An antibody Fv against a bacterial DUF2442 domain-containing protein

The starting design was an antibody Fv that sat on a bacterial DUF2442 domain-containing protein mainly through its heavy-chain loops. Nothing was made or tested; structures and binding effects alike were predicted.

Target sequence: MYPSVISVSPLNDYKLLLVFETSEKRIFDVAPYLNTGKFAELRNPSVFHTVTVKFDTIEWSNQLDIDPEFLYEKSVKAEA

Starting design: VH: EVQLVESGGGLVQPGGSLRLSCAASGFGLGFYRMHWVRQAPGKGLEWVASILTGLGSTSYADSVKGRFTISADTSKNTAYLQMNSLRAEDTAVYYCARLGRDYKNYWGQGTLVTVSS VL: DIQMTQSPSSLSASVGDRVTITCRASQSIRSYLAWYQQKPGKAPKLLIYSASNLKSGVPSRFSGSRSGTDFTLTISSLQPEDFATYYCQQAYSYSATFGQGTKVEIK

The two are predicted to dock like this:
Amino acid sequence: MYPSVISVSPLNDYKLLLVFETSEKRIFDVAPYLNTGKFAELRNPSVFHTVTVKFDTIEWSNQLDIDPEFLYEKSVKAEA
Amino acid sequence: EVQLVESGGGLVQPGGSLRLSCAASGFGLGFYRMHWVRQAPGKGLEWVASILTGLGSTSYADSVKGRFTISADTSKNTAYLQMNSLRAEDTAVYYCARLGRDYKNYWGQGTLVTVSS
Amino acid sequence: DIQMTQSPSSLSASVGDRVTITCRASQSIRSYLAWYQQKPGKAPKLLIYSASNLKSGVPSRFSGSRSGTDFTLTISSLQPEDFATYYCQQAYSYSATFGQGTKVEIK
């Protein structure tokens, strides 16, 4: 089972605060992927900040998305 | 345009091996779980294996555990299914697919594997 | 393992008939269920995702519903192009288990 994303908030330094359907809050770092294909467009802050929840994951205005399982496995627990 | 193209199917004797390939275009394979699904002649769809390609997390159906290995090479944007110790009951069309919970659902055309003595 | 029990295995129907196909999951999968149509020699085509959401381009005569672990695909008025085999698939886990399929044949 992998949880769906229910909320996303962009943070500084290409990080995202994600909330999953389990109520778990996690930080996903986009920076490692910014040299890869369409992710390079996210270097523009105006594009990066368009991120929103779409269905069970996140999507930017350029229609880039990421599998929610990938987001969960590569994110780290947000500090309480 | 998203495309998945399977290749590597053919005729093989029982106990033999084949390696199937799934070449992806229109998206980066490394961010997604990719699946192999097979369909024996006149039968239903059977899930075989999956891999979260960039992370290497795998899952297998009980019917193929220990005989099949799913893998990916993200630099070639390609997933693979190594099939060993093949049996007659492995005869099927093998589909590569990107499956999820939403509308973004993509299948290849399938490649036929025939295991016959 | 999540088992998907699909029924009926086949049915015969006439153009214009209302057709209902059901799937039952062996455990809760929430609404994470897809319905596919497959014609001979072709890969499956997604009709419905997340139990009840119609994929863009799929005719409105197709609909899906959920009650607990029971899921239903309905074709409100069967058309000639709808004679095919239909599958449900759970998208809850990473094993992507399918139902056995329902062949819809011309009466």

Numbering is sequential along each chain, and residues without a chain label belong to the target. Heavy-chain CDR-H1 lay along the loop from D65 to D67, CDR-H2 met the helical residues E69, F70, E73 and K74, and CDR-H3 reached Y2, F55, E59 and D65. The light chain touched M1, S4, E21 and F55.

The first variant was heavy-chain Y32M + L55F + D102L + light-chain Y94A. The original residues had, respectively, hydrogen-bonded to D65, packed against F70, E73 and K74, rested on F55, and grazed M1 and E69. The thing to know about this combination is that it weakened the predicted interaction. Methionine lost the D65 bonds and phenylalanine lost F70, while leucine lay against F55 and T57 and alanine had no lasting contact. Either loss could have mattered, but neither was isolated.

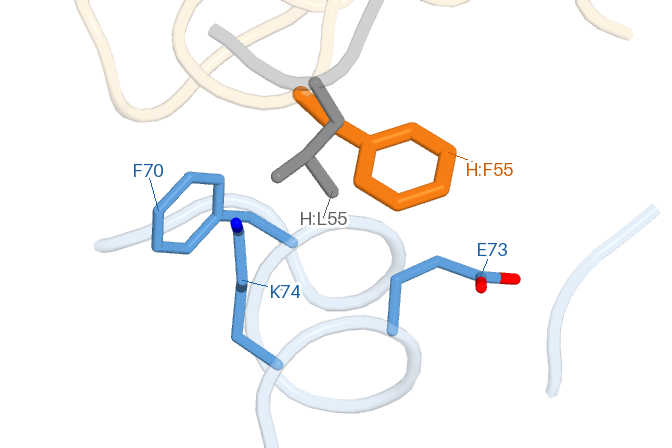
Heavy-chain L55F beside F70, E73 and K74, with the old side chain gray, the new one orange and target residues blue. In every panel, a dashed line is a polar contact in that particular model; a bond that most other predictions lack is treated as absent in the text.

Light-chain Y94T replaced a CDR-L3 tyrosine that only brushed M1 and E69. It appeared beneficial to predicted binding and became the current lead. Threonine still only brushed E69, so the contacts did not explain the gain.

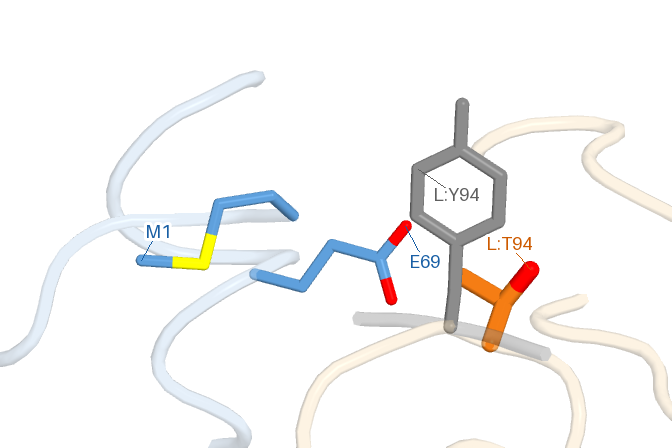
Light-chain Y94T with target M1 and E69.

Heavy-chain R33Y replaced a CDR-H1 arginine that formed a salt bridge with E69 and a backbone hydrogen bond to D67. With this substitution, the models suggested, the binder might well bind far less avidly, and it was dropped. Tyrosine packed against both residues and hydrogen-bonded to E69, but a neutral ring probably could not replace a positive charge between these acids.

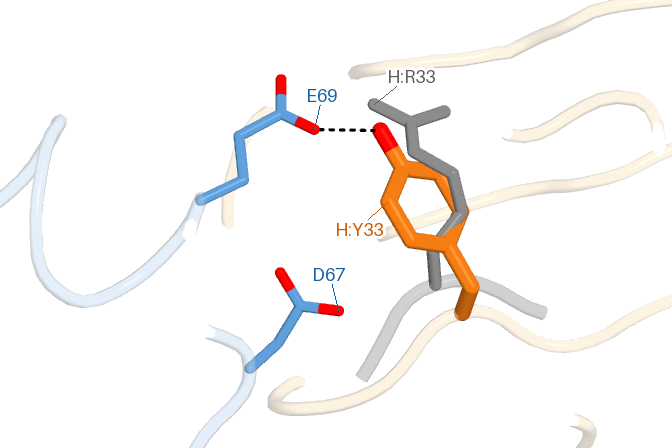
Heavy-chain R33Y with target D67 and E69.

Heavy-chain R98L changed a CDR-H3 arginine paired with D65. The thing to know about it is that the modelled interaction weakened, leaving the current lead in place. Leucine made no lasting contact, and the lost salt bridge was the likely cost.

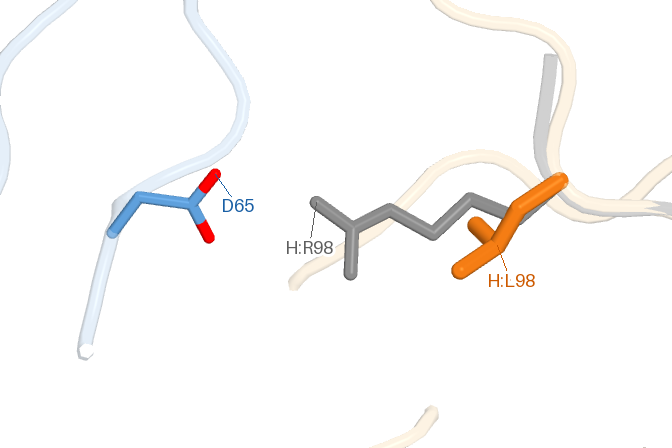
Heavy-chain R98L with target D65.

Next came heavy-chain R101I + D102N + Y103F + light-chain Y32S. In order, the old residues had engaged Y2, lain on F55 near the like-charged D56 and D65, skimmed K54 and E59, and hydrogen-bonded to S4 and E21. The set appeared severely detrimental to predicted binding and was discarded. Isoleucine met D56, asparagine bonded to D65 and phenylalanine packed on F55, but serine lost touch with the target. The missing bonds to Y2, S4 and E21 may together have outweighed the new contacts.

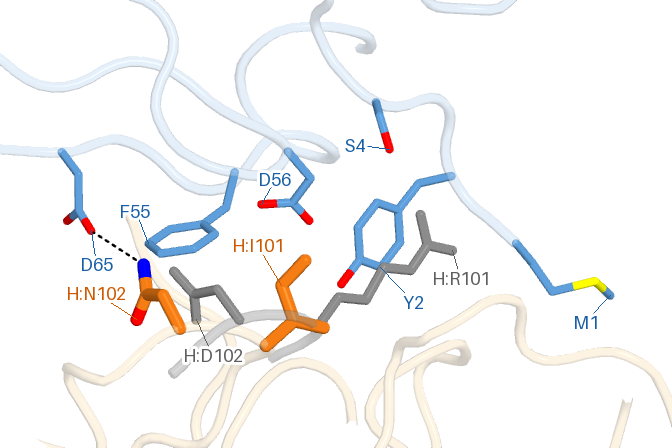
Heavy-chain R101I + D102N with target M1, Y2, S4, F55, D56 and D65.

Heavy-chain L55N altered the CDR-H2 leucine lying across E69, F70, E73 and K74. With it, the binder was expected to bind less avidly than the current lead, which stayed. Asparagine packed only against E73, and a new backbone bond from heavy-chain G54 to K74 apparently did not repay the lost hydrophobic contact.

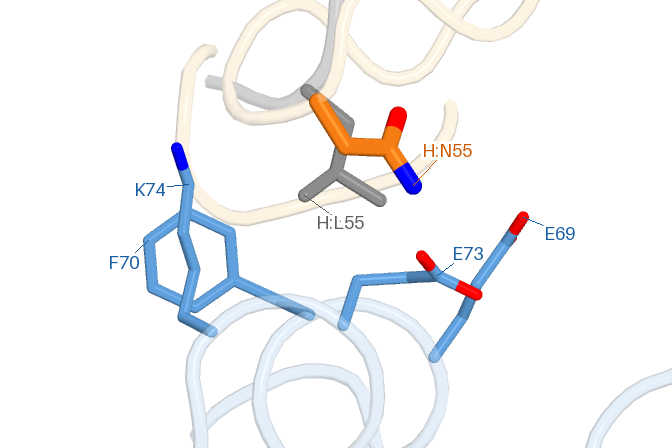
Heavy-chain L55N with target E69, F70, E73 and K74.

Heavy-chain Y103D replaced a CDR-H3 tyrosine in glancing contact with K54 and E59. The thing to know here is that the predicted interaction was essentially left alone, and the substitution was not kept. Aspartate held no contact, suggesting that the ring had contributed little.

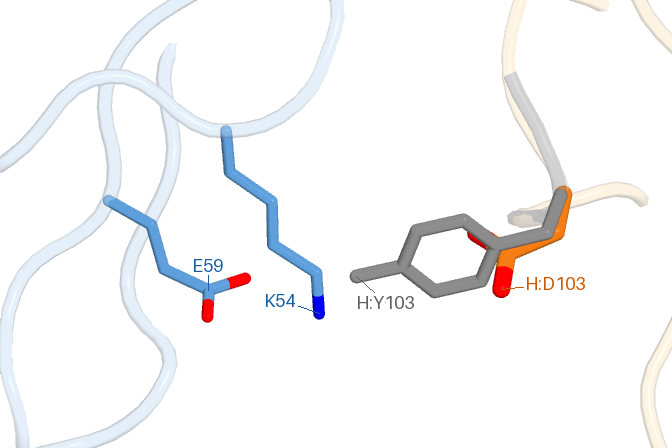
Heavy-chain Y103D with target K54 and E59.

Heavy-chain Y32D + R33N + L55N + light-chain S50W changed residues that had touched, respectively, the D65 to D67 loop, D67 and E69, the helical face around F70, and F55. The combination appeared highly detrimental to computed binding and was set aside. The Fv could not be placed reliably, so its contacts were unknown. Adding an acid and removing a base beside an acidic loop plausibly contributed, as did heavy-chain L55N, already unfavorable alone.

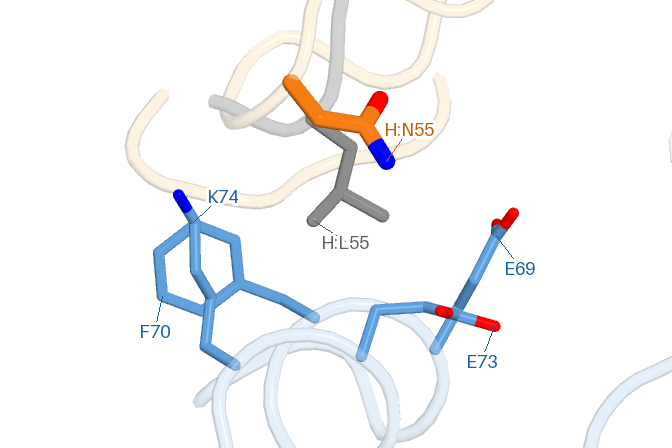
Heavy-chain L55N with target E69, F70, E73 and K74, the variant overlaid on the earlier design's pose.

Heavy-chain G28D gave a side chain to a CDR-H1 position without persistent target contact. With it, the predictions indicated, the binder might well bind more avidly, and it joined the current lead. Aspartate scarcely reached T36, but heavy-chain F31 gained packing against I66. Replacing a flexible glycine may have settled the loop.

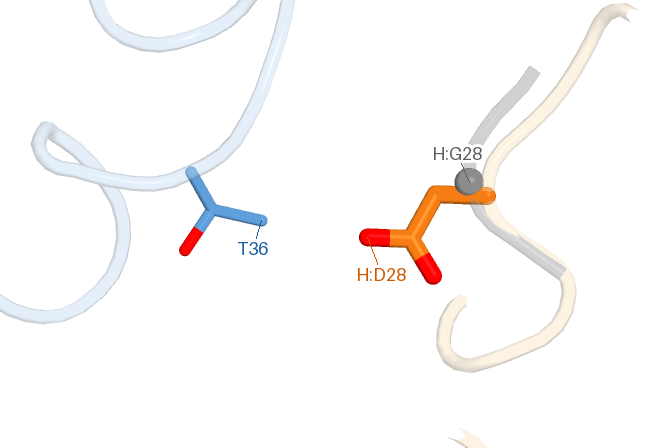
Heavy-chain G28D with target T36.

Heavy-chain L52K replaced a CDR-H2 leucine resting on E69 and F70. The thing to know about this substitution is that it greatly weakened the predicted interaction, so it was not retained. Lysine kept F70 and formed salt bridges with D67 and E69. However, heavy-chain F31 and Y32 both lost I66, and the former also lost its backbone bond to D67. The new charge pairs seemingly came at the expense of CDR-H1's fit.

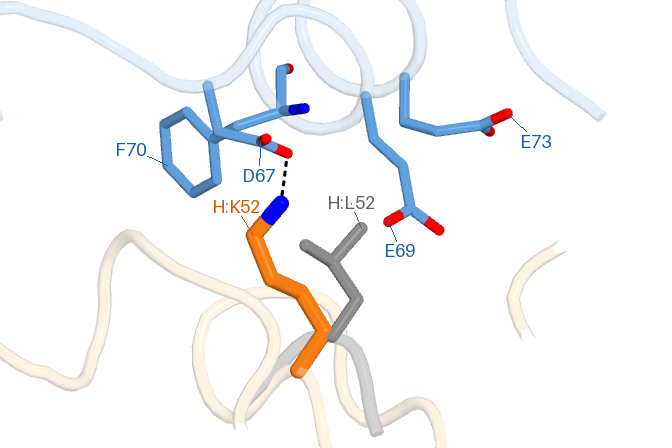
Heavy-chain L52K with target D67, E69, F70 and E73.

Heavy-chain L52I + L55V + light-chain Y32F + T94V changed both leucines against F70, the tyrosine bonded to S4 and E21, and a threonine grazing Y2 and E69. Together they appeared inconsequential for predicted binding, and the current lead stood. Both heavy-chain replacements kept F70, phenylalanine gave up the hydrogen bonds, and the light-chain valine merely brushed E69. Aliphatic swaps seemed tolerable, although gains and losses could have cancelled.

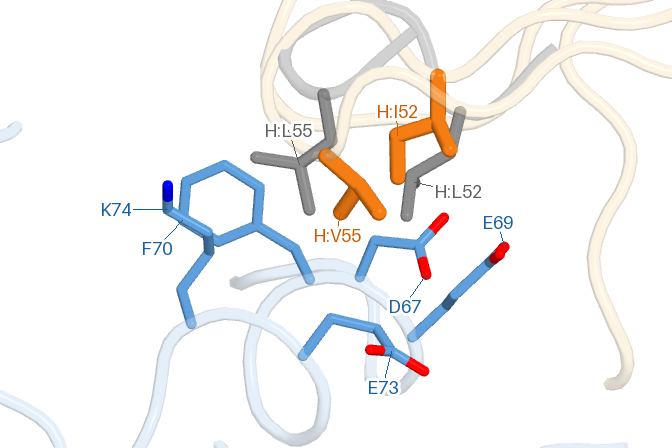
Heavy-chain L55V + L52I with target D67, E69, F70, E73 and K74.

Heavy-chain F31S removed a CDR-H1 ring nestled among Y33, F39, I66 and F70. With serine there, the binder was predicted to bind less avidly, and phenylalanine stayed. Serine touched only F70, presumably being too small and polar to cover this hydrophobic patch.

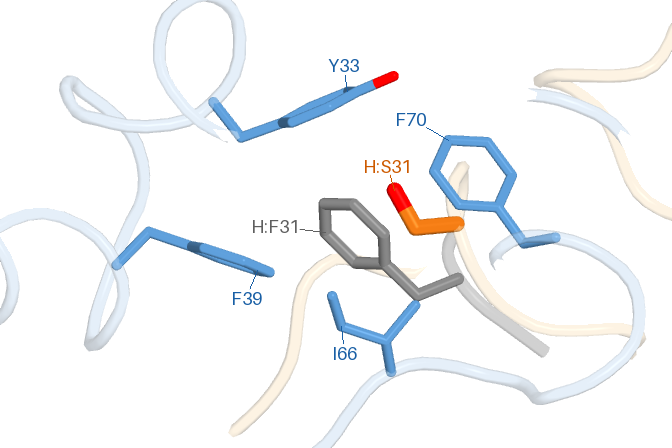
Heavy-chain F31S with target Y33, F39, I66 and F70.

Heavy-chain Y32H replaced the CDR-H1 tyrosine that hydrogen-bonded to D65 and packed from D65 to D67. The thing to know about it is that it strengthened the modelled interaction, and it entered the current lead. Histidine kept the bonds to the D65 side chain and backbone, while heavy-chain F31, L52 and L55 gained T36, D67 and E69, respectively. A smaller ring that could still hydrogen-bond perhaps let its neighbors sit closer.

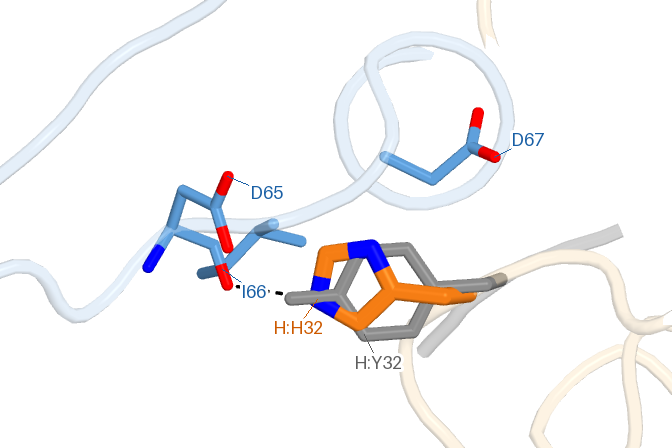
Heavy-chain Y32H with target D65, I66 and D67.

Heavy-chain N105T changed a CDR-H3 residue with no regular target contact. It appeared inconsequential for computed binding and was not carried forward. Threonine also stayed clear of the target, which probably explained the indifference.

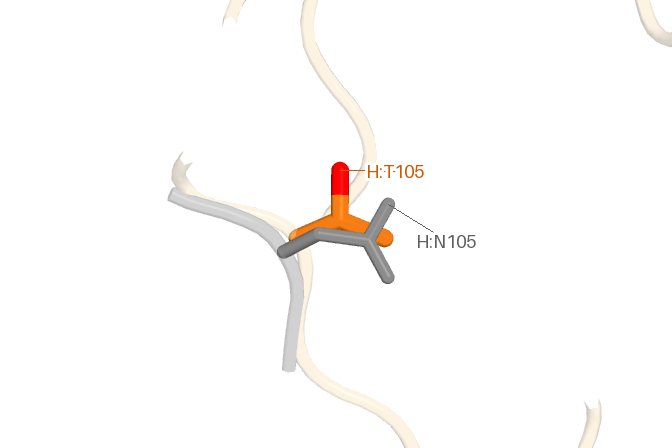
Heavy-chain N105T, with no target residue close enough to draw.

Heavy-chain R33N again replaced the arginine engaging D67 and E69. With it, the binder was expected to bind much less avidly, so arginine remained. Asparagine hydrogen-bonded to both acids but could form no salt bridge. As with tyrosine, hydrogen bonding seemed a poor substitute for charge.

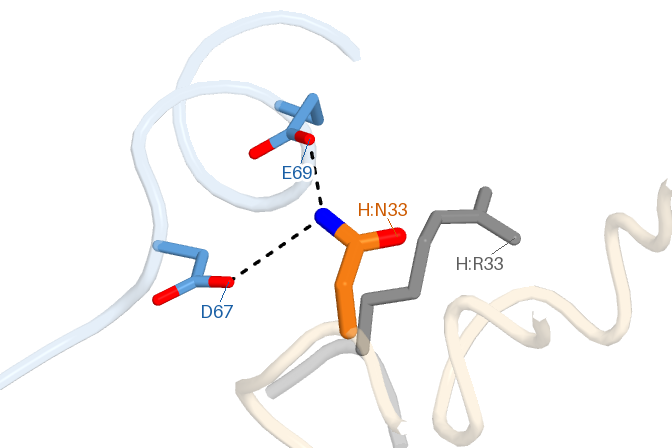
Heavy-chain R33N with target D67 and E69.

Heavy-chain L29I + D102S + light-chain Y92L + S95R changed an aspartate lying on F55 near D56, a tyrosine against M1, and a leucine and serine without stable contacts. The thing to know about this set is that it strengthened the predicted interaction, making it the current lead. The new serine kept F55 and the new leucine kept M1, while isoleucine and arginine stayed off the target. Heavy-chain H32 traded its bond with the D65 side chain for one with D67, and heavy-chain R101 regained S4. Relief of repulsion from D56 may have helped, but earlier combinations removing that charge had fared worse, so no single substitution could be credited.

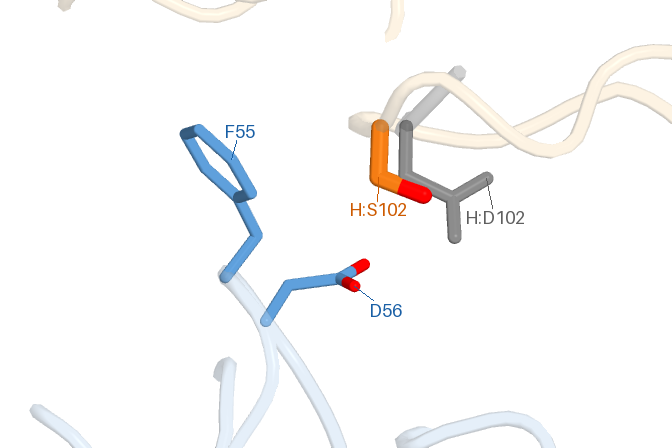
Heavy-chain D102S with target F55 and D56.

This variant was the best overall, with a confidently modelled interface and far better predicted binding than the start. It carried heavy-chain G28D + L29I + Y32H + D102S and light-chain Y92L + Y94T + S95R.

Final design: VH: EVQLVESGGGLVQPGGSLRLSCAASGFDIGFHRMHWVRQAPGKGLEWVASILTGLGSTSYADSVKGRFTISADTSKNTAYLQMNSLRAEDTAVYYCARLGRSYKNYWGQGTLVTVSS VL: DIQMTQSPSSLSASVGDRVTITCRASQSIRSYLAWYQQKPGKAPKLLIYSASNLKSGVPSRFSGSRSGTDFTLTISSLQPEDFATYYCQQALSTRATFGQGTKVEIK

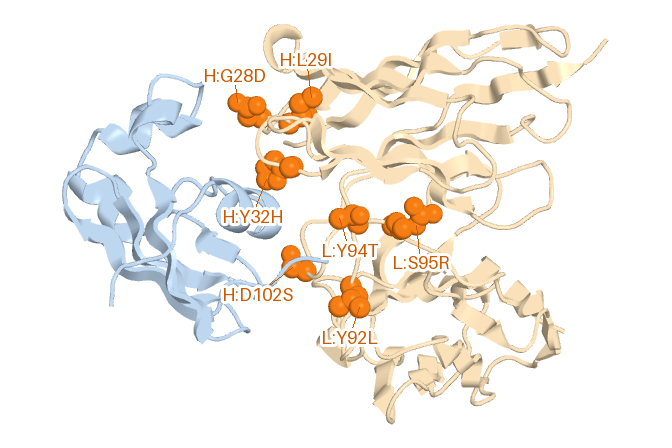
The final complex, target pale blue and binder pale orange, with side chains that differ from the start as orange spheres.

For this target, the predictions favored positive charge at specific acids: heavy-chain R33 at E69 and heavy-chain R98 at D65. They favored hydrophobic cover around F70, from an aromatic ring at heavy-chain 31 and aliphatic side chains at heavy-chain 52 and 55. Histidine suited heavy-chain 32 against the D65 loop, and aspartate at heavy-chain 28 and threonine at light-chain 94 helped despite little direct contact. Heavy-chain R101 and K104 made polar contacts in the final model but were never changed alone, while heavy-chain 103 and 105 each tolerated a substitution. The changes to avoid were neutralizing heavy-chain 33 or 98, putting small polar residues at heavy-chain 31 or 55, and placing lysine at heavy-chain 52, even though it found salt bridges.